# Nanobody variants against a Bacteroidota DUF5666 protein

The starting design was a nanobody (VHH) that rested all three CDRs against strands and loops of its target, a DUF5666 domain-containing protein from Bacteroidota. All structures and binding effects here were computed, and none was measured experimentally.

Target sequence: MKKYLILLVVALFFTAAKAFDKGEWTGFISDDKCGAKGNNKGHAACAKDCVKKGAKIVFVSGGKVYAIKDTKKAENFVGEEVTVSGSITDGVLEITKLVKKSE

Starting nanobody: QLQLQESGPGLVKPSETLSLTCTVSGGSSSLSGYYWSWIRQPPGKGLEWIGHILLSVVTNYNPSLENRVTISVDTSKNQFSLKLSSVTAADTAVYYCARSVAGGGDPGDFDYRGQGTLVTVSS

Modelled complex:
Amino acid sequence: MKKYLILLVVALFFTAAKAFDKGEWTGFISDDKCGAKGNNKGHAACAKDCVKKGAKIVFVSGGKVYAIKDTKKAENFVGEEVTVSGSITDGVLEITKLVKKSE
Amino acid sequence: QLQLQESGPGLVKPSETLSLTCTVSGGSSSLSGYYWSWIRQPPGKGLEWIGHILLSVVTNYNPSLENRVTISVDTSKNQFSLKLSSVTAADTAVYYCARSVAGGGDPGDFDYRGQGTLVTVSS
């Protein structure tokens, strides 16, 4: 079957602090108008234009759209494929680390 | 199978607030990761997008209605709600709740929609 597109599989806990629902996800920094359509490089210009016009920055992974609690780490990566570390709670991503996928 | 069901009063008096709730049930019914929208169809007219919420954080409303609309979510009940204030006869319509993965308000992007509920604004 072809339903193996994206799985959120692993929460890795690298600190001695409290265990939390942390994880690592690969996806795209998009805008809230494009939503899950912003899941490829072909939409990067559209996503950048929408954000310039006031659209909110979101993270798209696994066909789902996640709001971002603090967009400072993501704002320079609109339209880019990234790996984010952090937590997702009630559809809201809190980013602790963000790395651009290599080109 | 995901199901959306609208509920609320079918008759609302002019100048009062129209209040509807959409209950999301079945399947994997988490509200997370999707836009939850309200749309309406006045008698004899096309569909009109009212607005949406991406969970509790991002709301967007039709500019023609934005001064009168509030959309909210209750994750503990898997529900989201519409309040439309100061209604007139022009707000008589069938109201639908819907889900999408894109936020442009395009009817082609809704993958699930409720059956609709008629709300009549009348004395």

Residues are numbered sequentially along each chain, without an antibody scheme. In CDR1, Gly33 made a backbone hydrogen bond with target Val65. In CDR2, Leu54 lay against the same valine, and Asn60 hydrogen-bonded to target Asp32. CDR3 followed a target loop, pairing the backbones of its Val101 and Gly103 with target Ala36 and Lys33, while its Asp109 formed a salt bridge with target Lys37.

Mutations were made in the binder, and each design was compared with its template, the best design up to that point.

## Design 1

The CDR3 mutation p.Gly104Asp was predicted to leave binding essentially unchanged. Glycine had only grazed target Lys33, whereas aspartate made a backbone hydrogen bond to it and a salt bridge with target Lys37. The cost of taking these polar groups out of water may have offset the new bonds. The mutation was not kept.

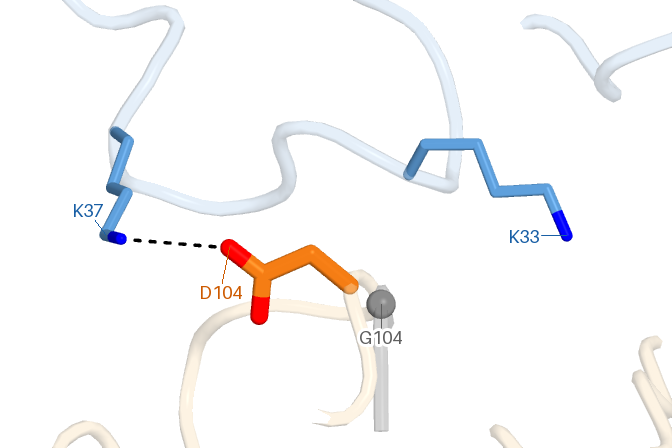
p.Gly104Asp beside target Lys33 and Lys37, with the old side chain gray, the new one orange and target residues blue. Here and below, any dashes link polar atoms that lie close in one sampled model; some don't hold up in repeat predictions, and the text doesn't count them.

## Design 2

In CDR2, p.Leu54Tyr was predicted to impair binding. Leucine had rested against target Val65, a good hydrophobic match. The variant could not be placed reliably, so crowding by the larger, more polar ring is only a possible explanation. Leucine stayed.

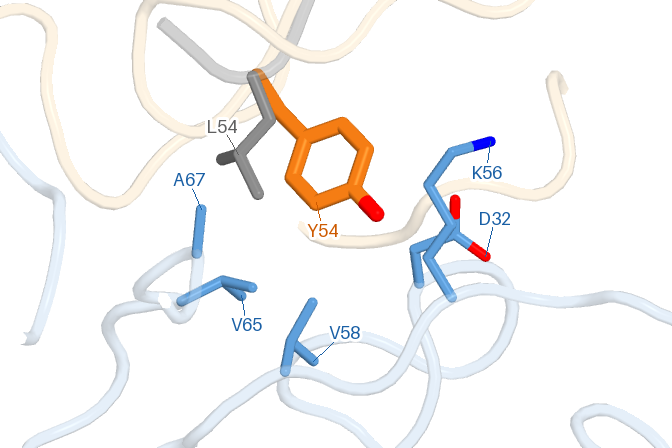
p.Leu54Tyr overlaid on the template's pose, with target Asp32, Lys56, Val58, Val65 and Ala67.

## Design 3

The CDR3 pair p.Ala102Lys + p.Gly103Thr was predicted to impair binding severely and was dropped. Alanine had touched target Lys37, and glycine had bonded to the backbone of target Lys33. No dependable pose emerged. Repulsion between lysines or strain from the branched threonine could have contributed, but the two were not separated.

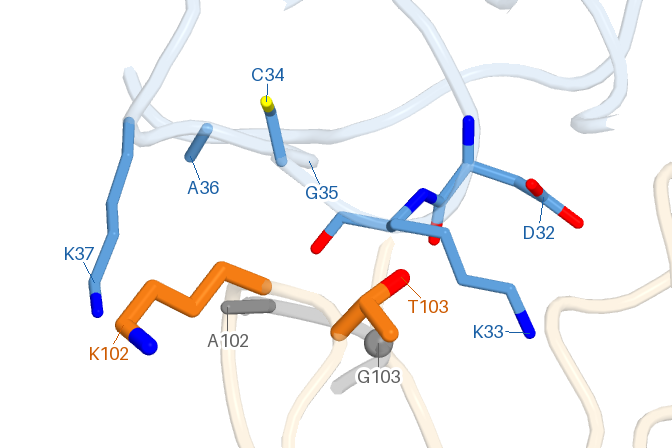
p.Ala102Lys + p.Gly103Thr overlaid on the template's pose, along target residues Asp32 to Lys37.

## Design 4

With p.Ala102Thr, predicted binding stayed about level, and the template was retained. Threonine leaned on target Lys37 as alanine had, suggesting that this CDR3 position had room for a modestly larger side chain but gained nothing from a hydroxyl.

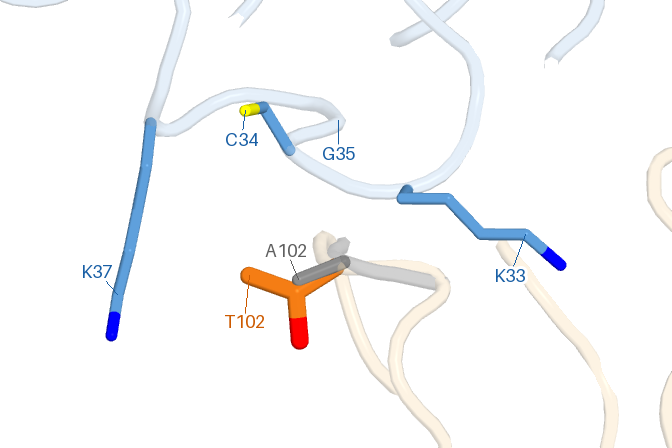
p.Ala102Thr with target Lys33, Cys34, Gly35 and Lys37.

## Design 5

Combining p.Ser32Glu + p.Val58Ile was predicted to improve binding. In CDR1, glutamate preserved the hydrogen bond to the backbone of target Gly91 and added packing against that residue and target Tyr66. In CDR2, isoleucine kept valine's contacts with target Asp32 and Lys56 and also reached target Ala67. Both longer side chains plausibly covered more surface, though neither could be credited alone. This design became the template.

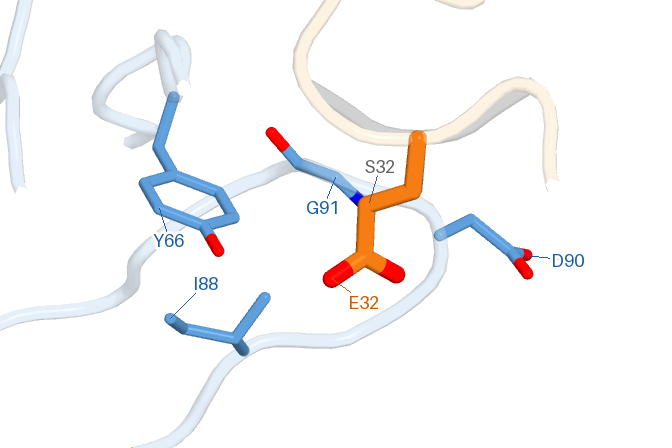
p.Ser32Glu with target Tyr66, Ile88, Asp90 and Gly91.

## Design 6

In CDR3, p.Val101Ser was predicted to improve binding and was carried forward. Serine gave up valine's packing against target Ala36 but held the backbone hydrogen bond to it. The main chain therefore seemed to be what mattered here, and a small polar side chain may have let the two loops meet more comfortably.

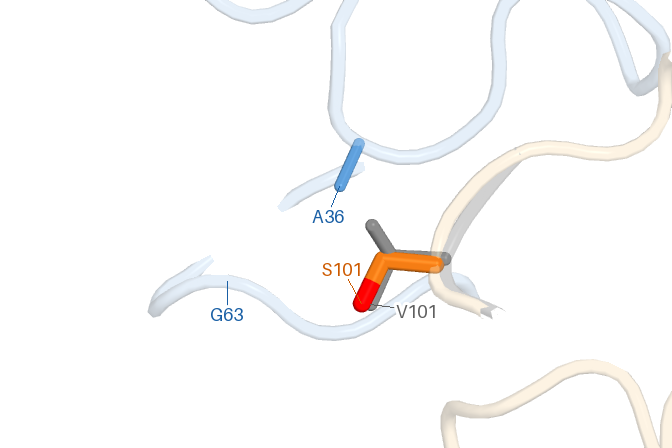
p.Val101Ser near target Ala36 and Gly63.

## Design 7

Together, p.Tyr35Gln + p.Leu55Asn were predicted to impair binding greatly, and neither was kept. In CDR1, glutamine still bonded to the backbone of target Asp32 but lost the ring's packing against target Gly35 and Val65. In CDR2, asparagine traded leucine's contact with target Asp90 for contact with target Gly91 and hydrogen bonds to the target backbone at Val65 and Gly91. Binder Glu32 also came close to the similarly charged target Asp90. Lost aromatic packing and this repulsion may have outweighed the added bonds.

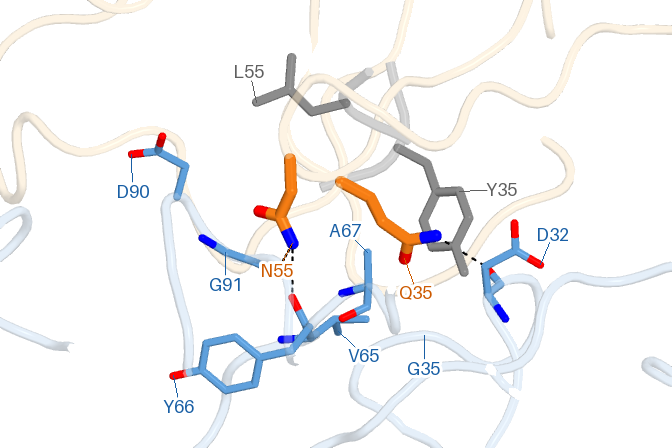
p.Tyr35Gln + p.Leu55Asn among target residues including Asp32, Gly35, Val65, Asp90 and Gly91.

## Design 8

The CDR2 mutation p.Ser56Arg was predicted to impair binding. Serine had lightly brushed target Asp90 and Val92. Arginine found no stable partner despite the nearby acid, so its long side chain apparently offered nothing in return. Such a small contact change did not fully explain the loss. Serine remained.

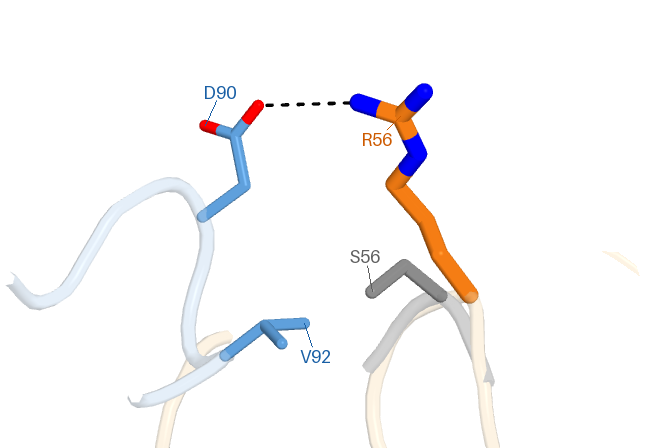
p.Ser56Arg beside target Asp90 and Val92.

## Design 9

In CDR1, p.Gly33Ala was predicted to impair binding sharply and was discarded. Glycine had paired its backbone with target Val65, and the variant had no trustworthy placement. Glycine allows close approach and unusual backbone angles, so even a methyl group may have disturbed the fit against this target strand.

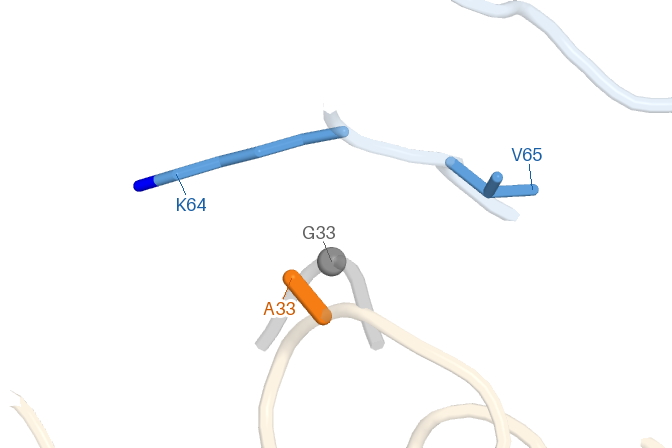
p.Gly33Ala next to target Lys64 and Val65.

## Design 10

Introducing p.Gly103Phe was predicted to impair binding severely. Phenylalanine lay against target Lys33, but glycine's backbone hydrogen bond to that residue disappeared. Side-chain contact seemed a poor substitute for close pairing between CDR3 and the target loop, and the template kept glycine.

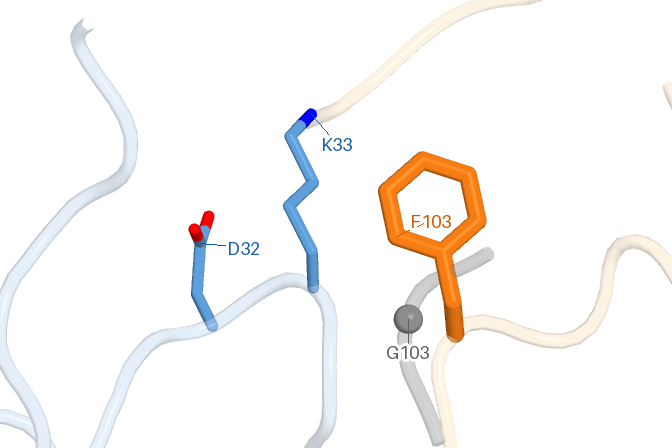
p.Gly103Phe with target Asp32 and Lys33.

## Design 11

The CDR3 mutation p.Ser101Trp was predicted to impair binding greatly and was not adopted. Tryptophan retained the backbone bond to target Ala36 and added packing against both it and target Lys37. These contacts did not account for the result, although a cost of bulk would agree with serine outperforming valine.

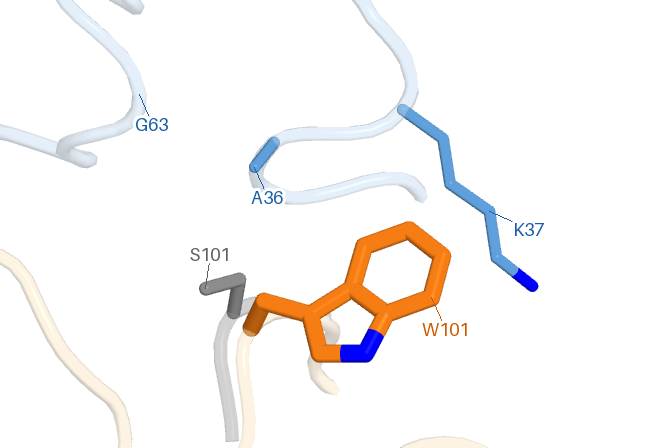
p.Ser101Trp near target Ala36, Lys37 and Gly63.

## Design 12

The combination p.Gly33Trp + p.Gly104Val was predicted to impair binding heavily, leaving the template as it was. The CDR1 glycine had bonded to target Val65, while the CDR3 glycine had only skimmed target Lys33. The variant's pose was uncertain. Since alanine alone had been poorly tolerated at binder position 33, tryptophan was the likelier cause, though valine was not tested alone.

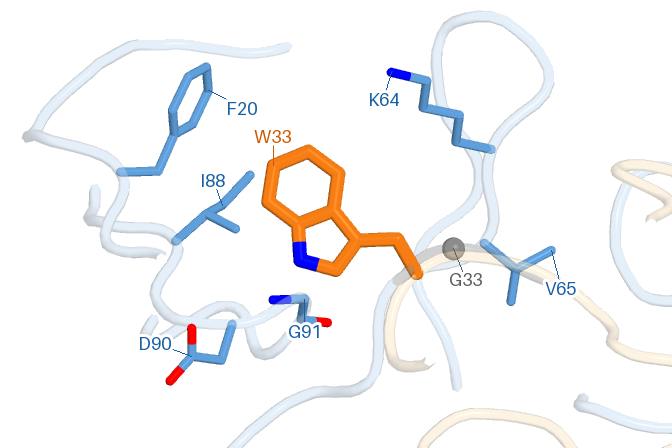
p.Gly33Trp with target Phe20, Lys64, Val65, Ile88, Asp90 and Gly91.

## Design 13

In CDR2, p.Leu55Gly was predicted to improve binding greatly, and this design became the template. Leucine had pressed a hydrophobic side chain against the charged target Asp90. Glycine made only glancing contact with target Asp90, Gly91 and Val92, while binder framework residue Thr75 now reached that aspartate. Removing the side chain may have relieved a poor chemical match and let the target loop settle closer.

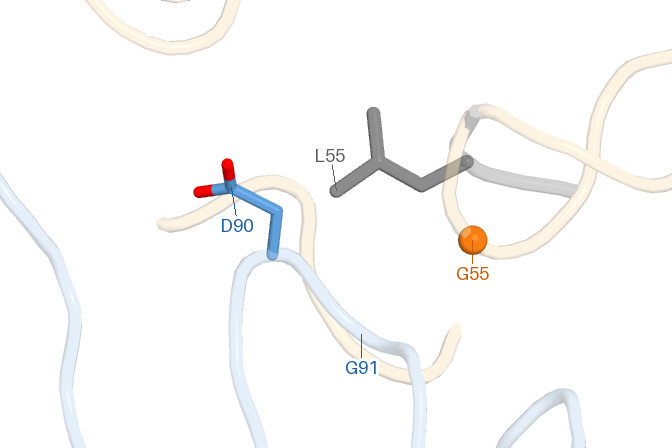
p.Leu55Gly beside target Asp90 and Gly91.

## Design 14

Pairing p.Gly33Ile + p.Gly55His was predicted to impair binding severely, so both glycines stayed. One had bonded to the backbone of target Val65, and the other had sat lightly against target Asp90 to Val92. Added bulk could have obstructed either site, but no reliable pose was available to show how.

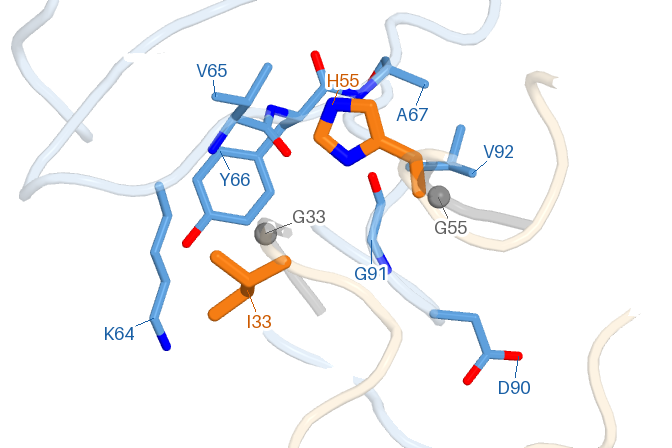
p.Gly33Ile + p.Gly55His overlaid on the template's pose, with target Lys64 to Ala67 and Asp90 to Val92.

## Design 15

The mutations p.Gly33Ala + p.Ser56Glu were predicted to impair binding sharply and were rejected. Alanine kept the backbone bond to target Val65 and touched target Lys64 and Tyr66. Glutamate put a negative charge near target Asp90, which serine had merely brushed. Binder Glu32 lost its hydrogen bond to target Gly91, and binder Thr75 left target Asp90. Repulsion may have contributed, but alanine had already been very costly alone.

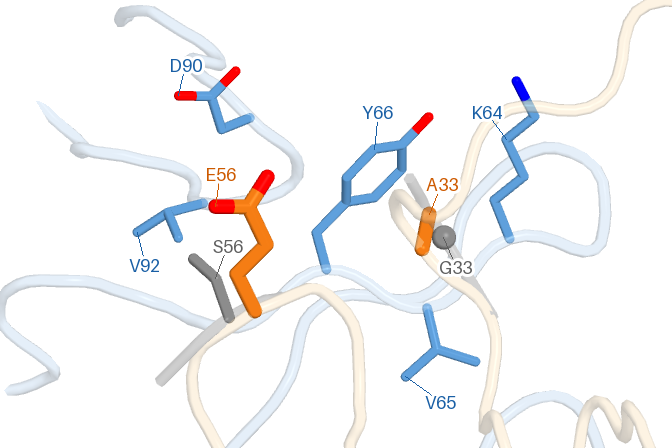
p.Gly33Ala + p.Ser56Glu with target Lys64, Val65, Tyr66, Asp90 and Val92.

## Design 16

Made together, p.Gly33Ala + p.Gly55Asp were predicted to impair binding greatly. Alanine again held the bond to target Val65 and touched its neighbors. Aspartate, where glycine had made little contact, bonded to the backbone of target Ala67 and packed against it and target Gly91. However, binder Tyr34 parted from target Lys64, and binder Thr75 from target Asp90, suggesting that the local gains displaced the wider interface. The template was unchanged.

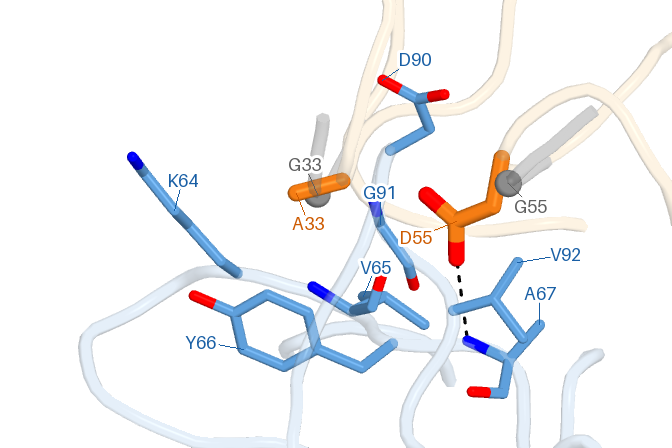
p.Gly33Ala + p.Gly55Asp with target Lys64 to Ala67 and Asp90 to Val92.

## Design 17

The pair p.Leu54Phe + p.Ser101Phe was predicted to impair binding heavily and was set aside. The CDR2 ring exchanged leucine's contact with target Val65 for target Asp32, Val58 and Ala67. Binder Ser56 gained a bond to the backbone of target Asp90, but binder Val57 and Ile58 lost target Val92 and Ala67, respectively. In CDR3, phenylalanine kept the backbone bond and added packing against target Ala36 and Lys37, as tryptophan had. Either ring may have been too large.

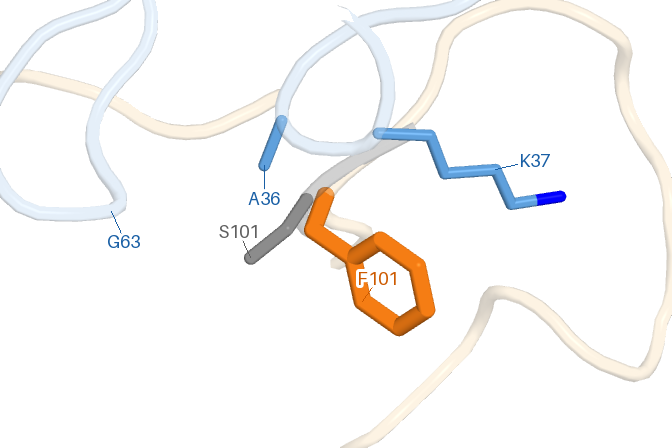
p.Ser101Phe near target Ala36, Lys37 and Gly63.

## What the target wants from a binder

Design 13 was the best overall. It carried p.Ser32Glu + p.Leu55Gly + p.Val58Ile + p.Val101Ser, had a confidently modelled interface, and was predicted to bind far better than the starting design.

Final nanobody: QLQLQESGPGLVKPSETLSLTCTVSGGSSSLEGYYWSWIRQPPGKGLEWIGHILGSVITNYNPSLENRVTISVDTSKNQFSLKLSSVTAADTAVYYCARSSAGGGDPGDFDYRGQGTLVTVSS

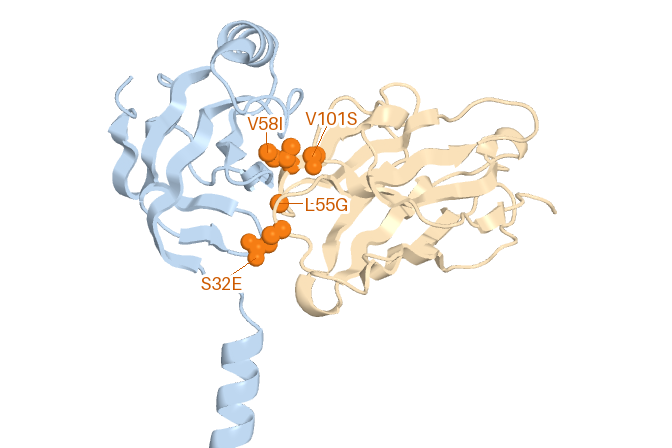
The final complex, with the target pale blue, the binder pale orange and side chains that differ from the start as orange spheres.

The predictions favored close backbone pairing through small binder residues: Gly33 with target Val65, Ser101 with target Ala36, and Gly103 with target Lys33. They also favored glycine at binder position 55, facing the target's Asp90 loop.

Around these, the preferred binder packed aromatic Tyr34 and Tyr35 and aliphatic Leu54, Val57 and Ile58 against the target's strands and adjoining loops. Its Glu32, favored jointly with Ile58, met the target's Asp90 loop alongside binder Thr75. Binder Asn60 and Asp109 supplied polar partners for target Asp32 and Lys37.

The predictions argued against replacing glycine at binder positions 33 or 103, against aromatic rings at 54 or 101, and against arginine, and possibly glutamate, at 56. Extra contacts often brought no predicted benefit, and leaving room for the backbones to meet appeared to matter more.